Researcher: How does a binder cover a patch of greasy side chains while also satisfying the acids and hydroxyls among them? That is the problem posed by this site on a bacterial carrier domain-containing protein, and our candidate is a 90-residue helical minibinder.

The target sequence is: MTTEQLETEILSAFREVLRKPDLTADDDFFSVGGDSLLAVEVSYTISESLGQEVDPLIVYVNPTATSCASAVAEATTGDQDGRDPHAR

The starting binder is: SPVLDLAKNAFPIFKKIIKDFKKRVKKIDNKALKKLFKRLKKEFSDFEKILNKVKNGESDDMEELYENYLIVYRGVKIFERFLEKVEAAQ

Predicted starting complex, target first:
């Protein structure tokens, strides 16, 4: 998936979990009603949408859909090809 | 109330853990870590407020109390993982 596709999926998950359909990709998850419990819930929603595990820590550290998408893209770039990004 | 008992017992434990985090955060010059610690302190402050309201008879919302307990529990667990990662990178 491209980073833009990841951002769309993550933003959809933020909107769903927070019940805020008008959020933008630059809205900070915690500033718009998120908390540490909802961060765990949204990481499960994102994981289901992507078909792979996304650690709640990624959302916690990267709380906008834009920053979260970049972090997820970096973490998964090698996994789809079966290559470690470090080994490149 | 089992929820009130849980929250009353958890409060001093959370406070001690957060006090330990404060000392460890101060040793590290990391802006993201300090920002996330401020967020955890906010979650703990919100938990303290609802706990005090319930203790004082100002609220009987055990669902809100339990939810805030869980927020702090999860926040402590997530923050500790990040703190350990940052400490290991020193």
């Amino acid at each position: 998936m491209t980073t833009e596709q990841l951002e769309t999926e993550i933003l959809s998950a933020f909107r769903e979990v927070l019940r805020k359909p008008d959020l933008t990709a630059d809205d900070d998850f915690f500033s718009v009603g998120g908390d540490s419990l909802l961060a765990v819930e949204v990481s499960y929603t994102i994981s289901e949408s992507l078909g792979q595990e996304v650690d709640p820590l990624i959302v916690y550290v990267n709380p906008t859909a834009t920053s979260c998408a970049s972090a997820v893209a970096e973490a998964t770039t090698g996994d789809q090809d079966g290559r470690d990004p470090h080994a490149r | 109330s089992p929820v009130l008992d849980l929250a009353k017992n958890a409060f001093p434990i959370f406070k001690k853990i957060i006090k330990d985090f404060k000392k460890r955060v101060k040793k590290i010059d990391n802006k993201a870590l300090k920002k996330l610690f401020k967020r955890l302190k906010k979650e703990f402050s919100d938990f303290e407020k609802i706990l005090n309201k319930v203790k004082n008879g100002e609220s009987d919302d055990m669902e809100e109390l339990y939810e805030n307990y869980l927020i702090v529990y999860r926040g402590v667990k997530i923050f500790e993982r990040f703190l350990e990662k940052v400490e290991a990178a020193q």

Modeller: Burying hydrophobic surface is favorable, but polar groups that lose water need new partners. Every structure and effect here is computed, not measured, with outcomes resting on how a structure prediction model rates the interface.

Researcher: The first round pairs I78A with R81H, on the binder's third helix. What happens?

Modeller: Predicted affinity falls sharply, so the start remains the incumbent, our best design so far. Binder Ile78 rests against target Leu57 and Tyr60, while Arg81 forms a salt bridge with target Asp55. Alanine removes hydrophobic bulk, and histidine is shorter than arginine and mostly neutral. Either loss could matter, but the variant has no reliable placement and the effects cannot be separated.

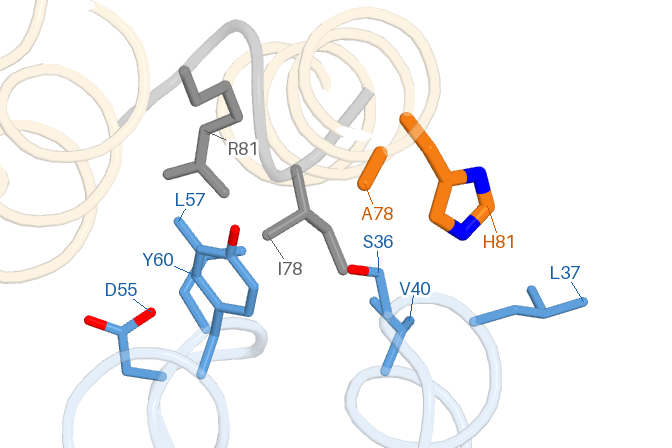
I78A and R81H near target Asp55, Leu57 and Tyr60, with old side chains gray, new ones orange and target residues blue. These views use one predicted model apiece and draw its polar contacts as dashes; some don't hold up in repeat predictions, and the text doesn't count them.

Researcher: What about F79Y, on the same helix?

Modeller: It underperforms in silico and is dropped. Binder Phe79 lies against target Tyr60. Tyrosine keeps the ring but adds a hydroxyl, which may be awkward to bury, although the complex is too uncertain to confirm that.

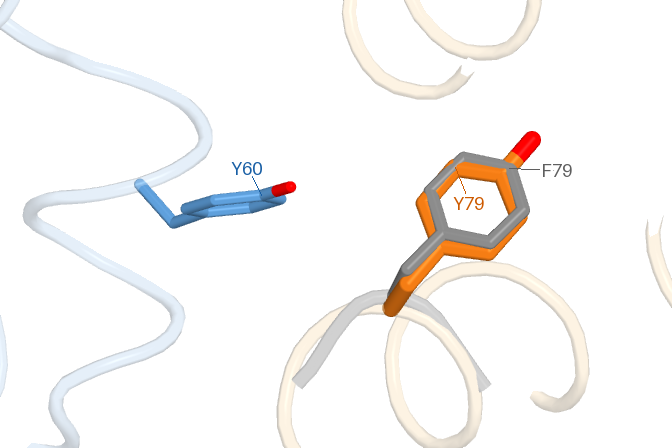
F79Y beside target Tyr60.

Researcher: And F79M?

Modeller: The predicted effect is strongly negative, and no dependable binding arrangement emerges. Methionine is hydrophobic, but offers target Tyr60 a flexible chain in place of a flat face. Together with the tyrosine result, this suggests a preference for a plain aromatic ring. Phe79 stays in the binder.

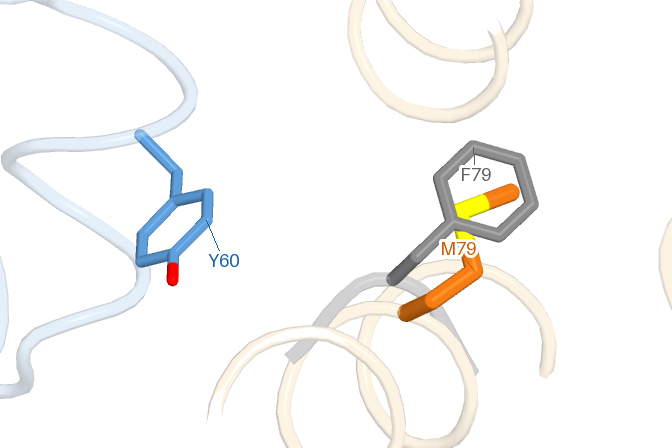
F79M beside target Tyr60.

Researcher: How does I71K fare, earlier in that helix?

Modeller: Computed binding goes down steeply, and the change is set aside. Binder Ile71 touches target Asp35 and Leu37. Lysine could in principle pair with the acid, but gives up a branched hydrophobic surface beside the leucine. This design may depend on that packing, though the variant's contacts cannot be read reliably.

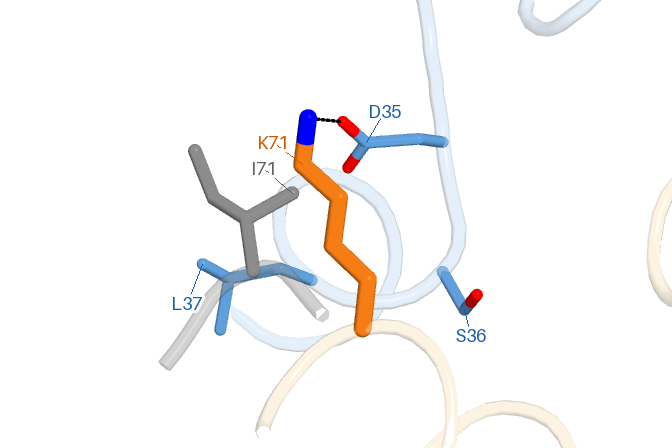
I71K with target Asp35, Ser36 and Leu37.

Researcher: On the second helix, what does E43Y do?

Modeller: It is expected to hurt badly, so the incumbent stands. Binder Glu43 hydrogen-bonds to both the backbone and the side chain of target Ser36. A carboxylate has two oxygens well suited to that job, which a bulky phenol probably cannot imitate. Where the variant would sit is unclear.

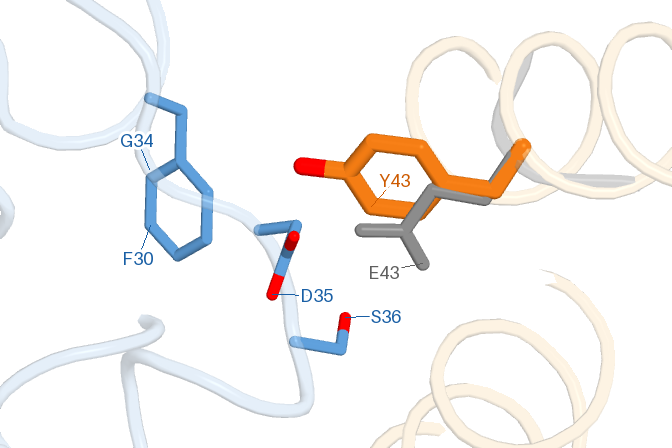
E43Y laid onto the earlier design's pose, near target Phe30, Asp35 and Ser36.

Researcher: Back on the third helix, what about L70D?

Modeller: Predicted affinity falls a long way, and leucine is retained. Binder Leu70 makes a hydrophobic contact with target Leu37. Aspartate would put a charge against that nonpolar side chain, a plausible penalty, though there is no trustworthy complex to inspect.

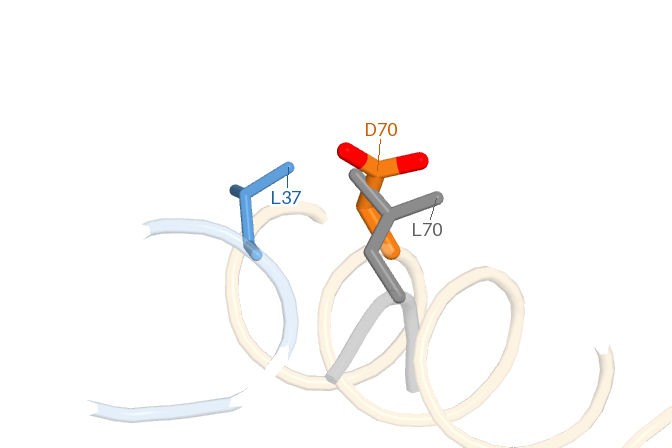
L70D beside target Leu37.

Researcher: What comes of I78L?

Modeller: It outperforms the start by a wide margin in silico and becomes the incumbent. Binder Leu78 keeps the contacts with target Leu57 and Tyr60 and also reaches Pro56. Leucine is the same size as isoleucine, but branches farther from the backbone and is more at home in a helix, so it probably fits this surface more closely. Elsewhere, binder Arg39 gains a salt bridge to target Asp28, which may contribute.

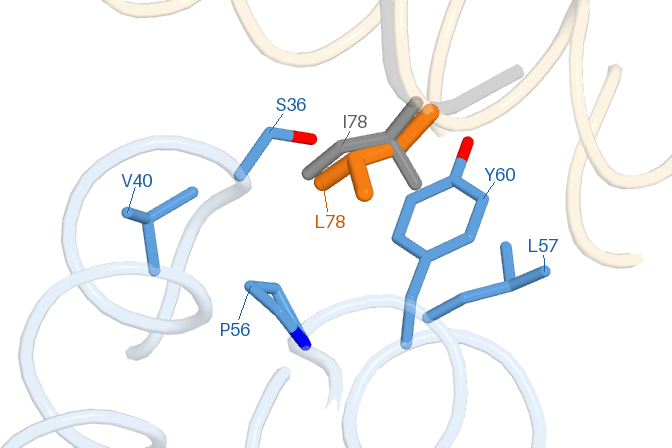
I78L among target Pro56, Leu57 and Tyr60.

Researcher: With Leu78 in the binder, what does R74F do one helical turn away?

Modeller: Computed binding goes up, and the change is carried forward. Binder Arg74 lies against target Ser36, Leu37 and Val40 without forming a salt bridge to the target. Phe74 contacts the leucine and valine. A nonpolar ring likely suits those neighbors better than a charged group that would prefer water.

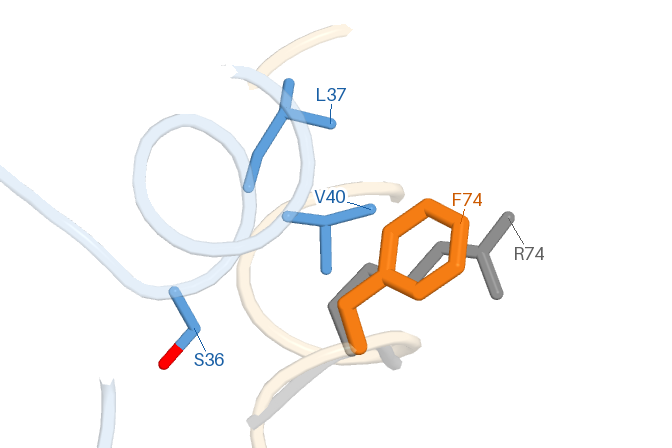
R74F with target Ser36, Leu37 and Val40.

Researcher: The next round combines L36D, on the second helix, with I71L. What is the result?

Modeller: The pair underperforms severely in silico, and neither is kept. Binder Leu36 covers target Tyr60 and Val61, while Ile71 meets target Asp35 and Leu37. An acid facing tyrosine and valine is a natural suspect, but the altered branching at binder position 71 could also matter. The variant cannot be placed with confidence, and neither change is tested alone.

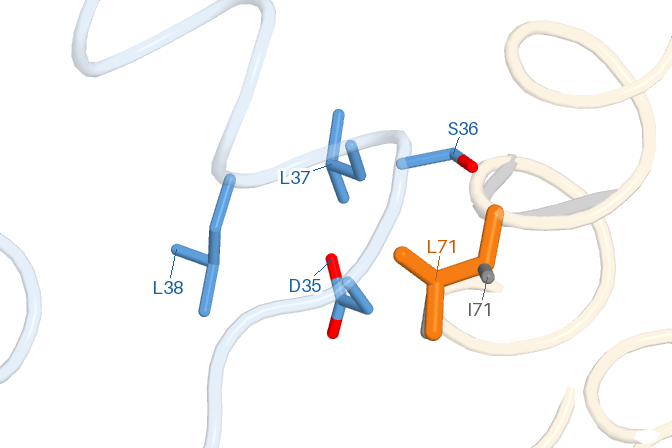
I71L laid onto the earlier design's pose, near target Asp35, Ser36 and Leu37.

Researcher: How about R81Y?

Modeller: Its predicted effect is negative, so arginine remains. Binder Tyr81 still touches target Leu57, but the salt bridge to target Asp55 becomes a hydrogen bond from a neutral side chain. Binder Leu78 also loses its contact with Leu57. Weaker charge attraction and disturbed packing could both play a part.

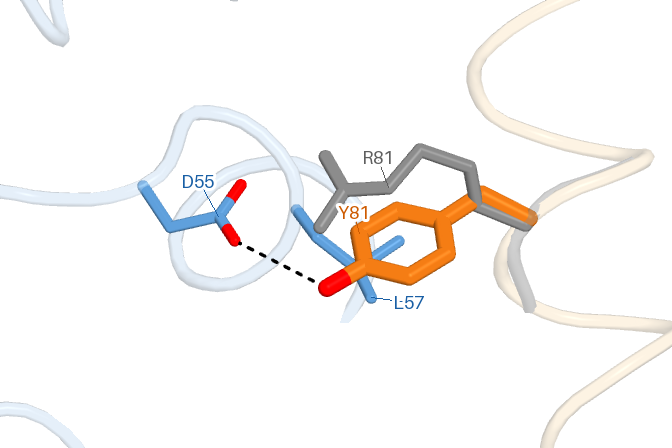
R81Y with target Asp55 and Leu57.

Researcher: And A88K, near the binder's C-terminus?

Modeller: Computed binding is essentially unchanged, and the incumbent holds. Neither alanine nor lysine makes a lasting contact with the target, so the added charge presumably sits in solvent.

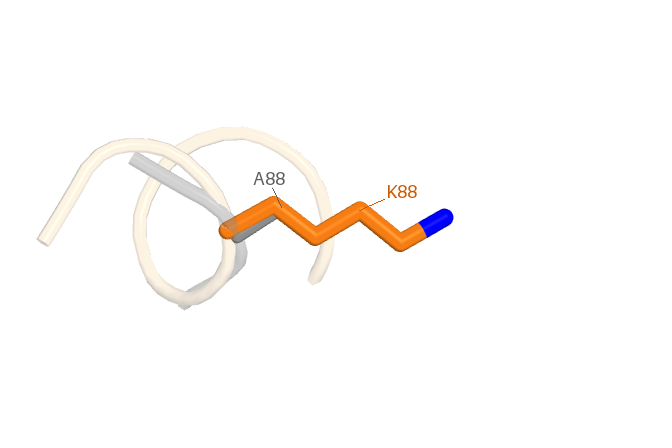
A88K, with no target residue close enough to be drawn.

Researcher: What happens with A32K and L36A together, on the second helix?

Modeller: Predicted affinity rises, and both changes enter the incumbent. Binder Ala32 has no consistent partner, whereas Lys32 reaches out to hydrogen-bond with the backbone of target Val61 and with Asn62. Shrinking binder Leu36 to alanine gives up the Val61 contact but keeps target Tyr60. That tyrosine also gains a backbone hydrogen bond from binder Arg39 and packing from binder Phe82. The smaller side chain may let the helix settle while lysine secures the edge, but the credit belongs to the pair.

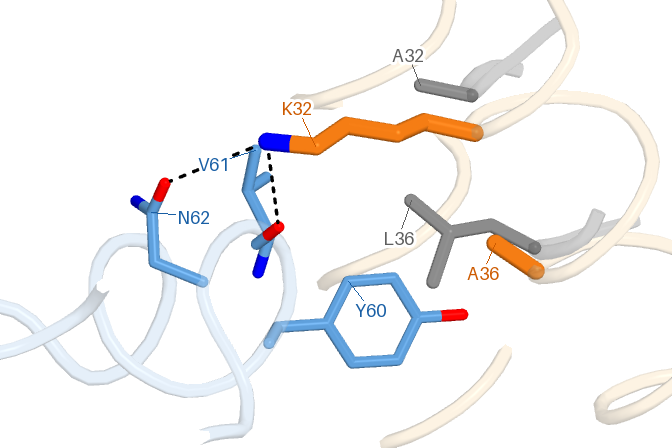
A32K and L36A near target Tyr60, Val61 and Asn62.

Researcher: On the third helix, what about L78M with F82I?

Modeller: This pair is expected to hurt and is not adopted. Binder Met78 keeps target Pro56 and Tyr60 but exchanges Leu57 for Ser36. Binder Ile82 holds target Val61 while losing the contact that phenylalanine makes with Tyr60, and binder Lys32 loses its bond to the Val61 backbone. The hydrophobic patch seems less well covered, though either change could be responsible.

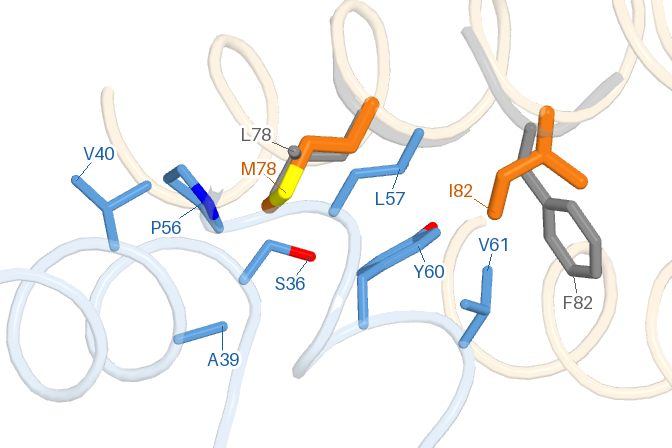
L78M and F82I with target Ser36, Pro56, Leu57, Tyr60 and Val61.

Researcher: What does R39L do, on the second helix?

Modeller: The predicted effect is neutral, so the incumbent is unchanged. Binder Arg39 leans on target Phe30 and hydrogen-bonds to the Tyr60 backbone. Leucine keeps only the Phe30 contact, which suggests that the hydrogen bond adds little overall.

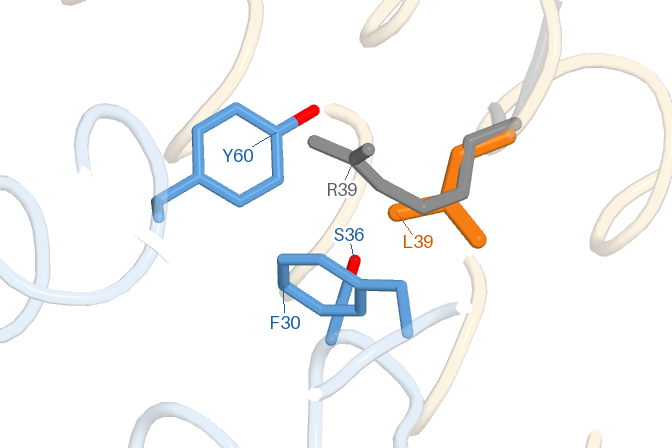
R39L near target Phe30, Ser36 and Tyr60.

Researcher: How does E43Y fare on the present incumbent?

Modeller: Computed binding goes down drastically, as it does on the starting design, and glutamate stays. This time the contacts are readable: binder Tyr43 rests against target Asp35, and both of the glutamate's bonds to target Ser36 are gone. The backbones of binder Ile71 and Gly75 pick up hydrogen bonds to that serine, but apparently cannot make up the loss.

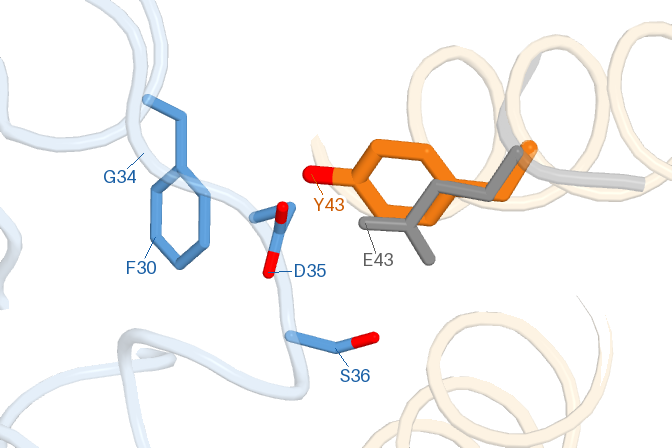
E43Y with target Phe30, Asp35 and Ser36.

Researcher: And R39M?

Modeller: It roughly matches the incumbent in silico and is not taken up. Binder Met39 touches target Phe30 and Tyr60 without the arginine's hydrogen bond. Arginine, leucine and methionine all offer Phe30 some nonpolar surface, which may be all this position needs.

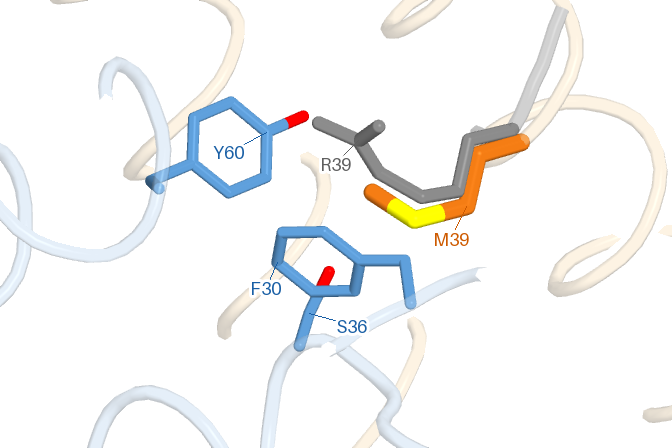
R39M near target Phe30, Ser36 and Tyr60.

Researcher: What about M62L with I71K, both on the third helix?

Modeller: Predicted affinity stays about level, and neither is carried forward. Binder position 62 has no persistent target contact with either side chain. Binder Lys71 loses the isoleucine's contact with target Leu37, but still touches Asp35 and forms a salt bridge with it. That contrasts with the steep predicted loss for I71K on the starting design. The interface may now be secure enough to trade packing for charge pairing, although a contribution from M62L cannot be excluded.

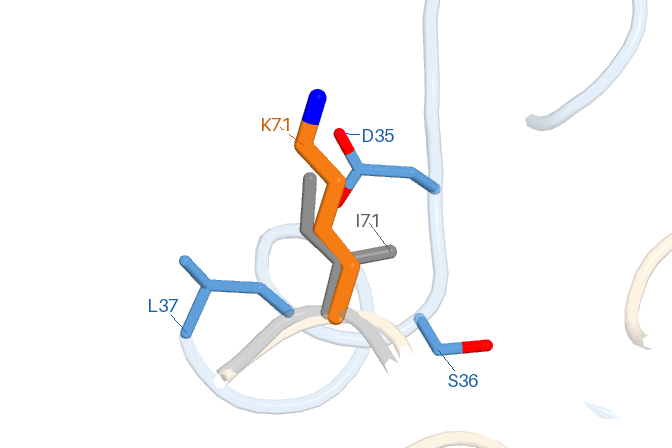
I71K with target Asp35, Ser36 and Leu37.

Researcher: Which design comes out best overall?

Modeller: The one carrying A32K, L36A, R74F and I78L. It far outperforms the start in silico, and its interface is predicted with confidence.

Its sequence is: SPVLDLAKNAFPIFKKIIKDFKKRVKKIDNKKLKKAFKRLKKEFSDFEKILNKVKNGESDDMEELYENYLIVYFGVKLFERFLEKVEAAQ

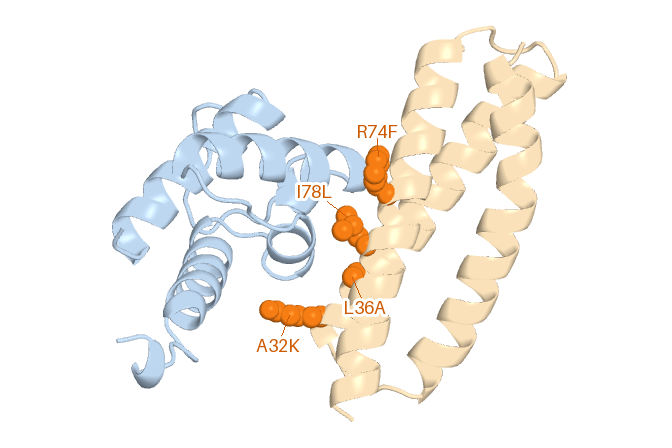
The whole final complex, with the target pale blue, the binder pale orange and side chains that differ from the start as orange spheres.

Researcher: So what does this target want from a binder?

Modeller: The predictions favor a closely fitted hydrophobic face on the binder's third helix. Leu70 and Phe74 cover target Leu37, with the ring also reaching Val40. Binder Leu78 fits against target Pro56, Leu57 and Tyr60, while binder Phe79 and Phe82 add aromatic packing around that tyrosine.

Around this core, they favor specific polar partners: binder Glu43 for target Ser36, binder Arg81 for target Asp55, and binder Lys32, together with a small Ala36, for target Val61 and Asn62. Binder position 39 accepts several side chains with nonpolar reach, position 88 appears indifferent, and position 71 is safest as isoleucine, since tolerance of lysine depends on the rest of the design.

The predictions argue against an acid facing the hydrophobic patch, tyrosine in place of binder Glu43 or Arg81, and a hydroxylated or flexible substitute for Phe79. Within the core, shape appears to matter as well as hydrophobicity, down to where a side chain branches.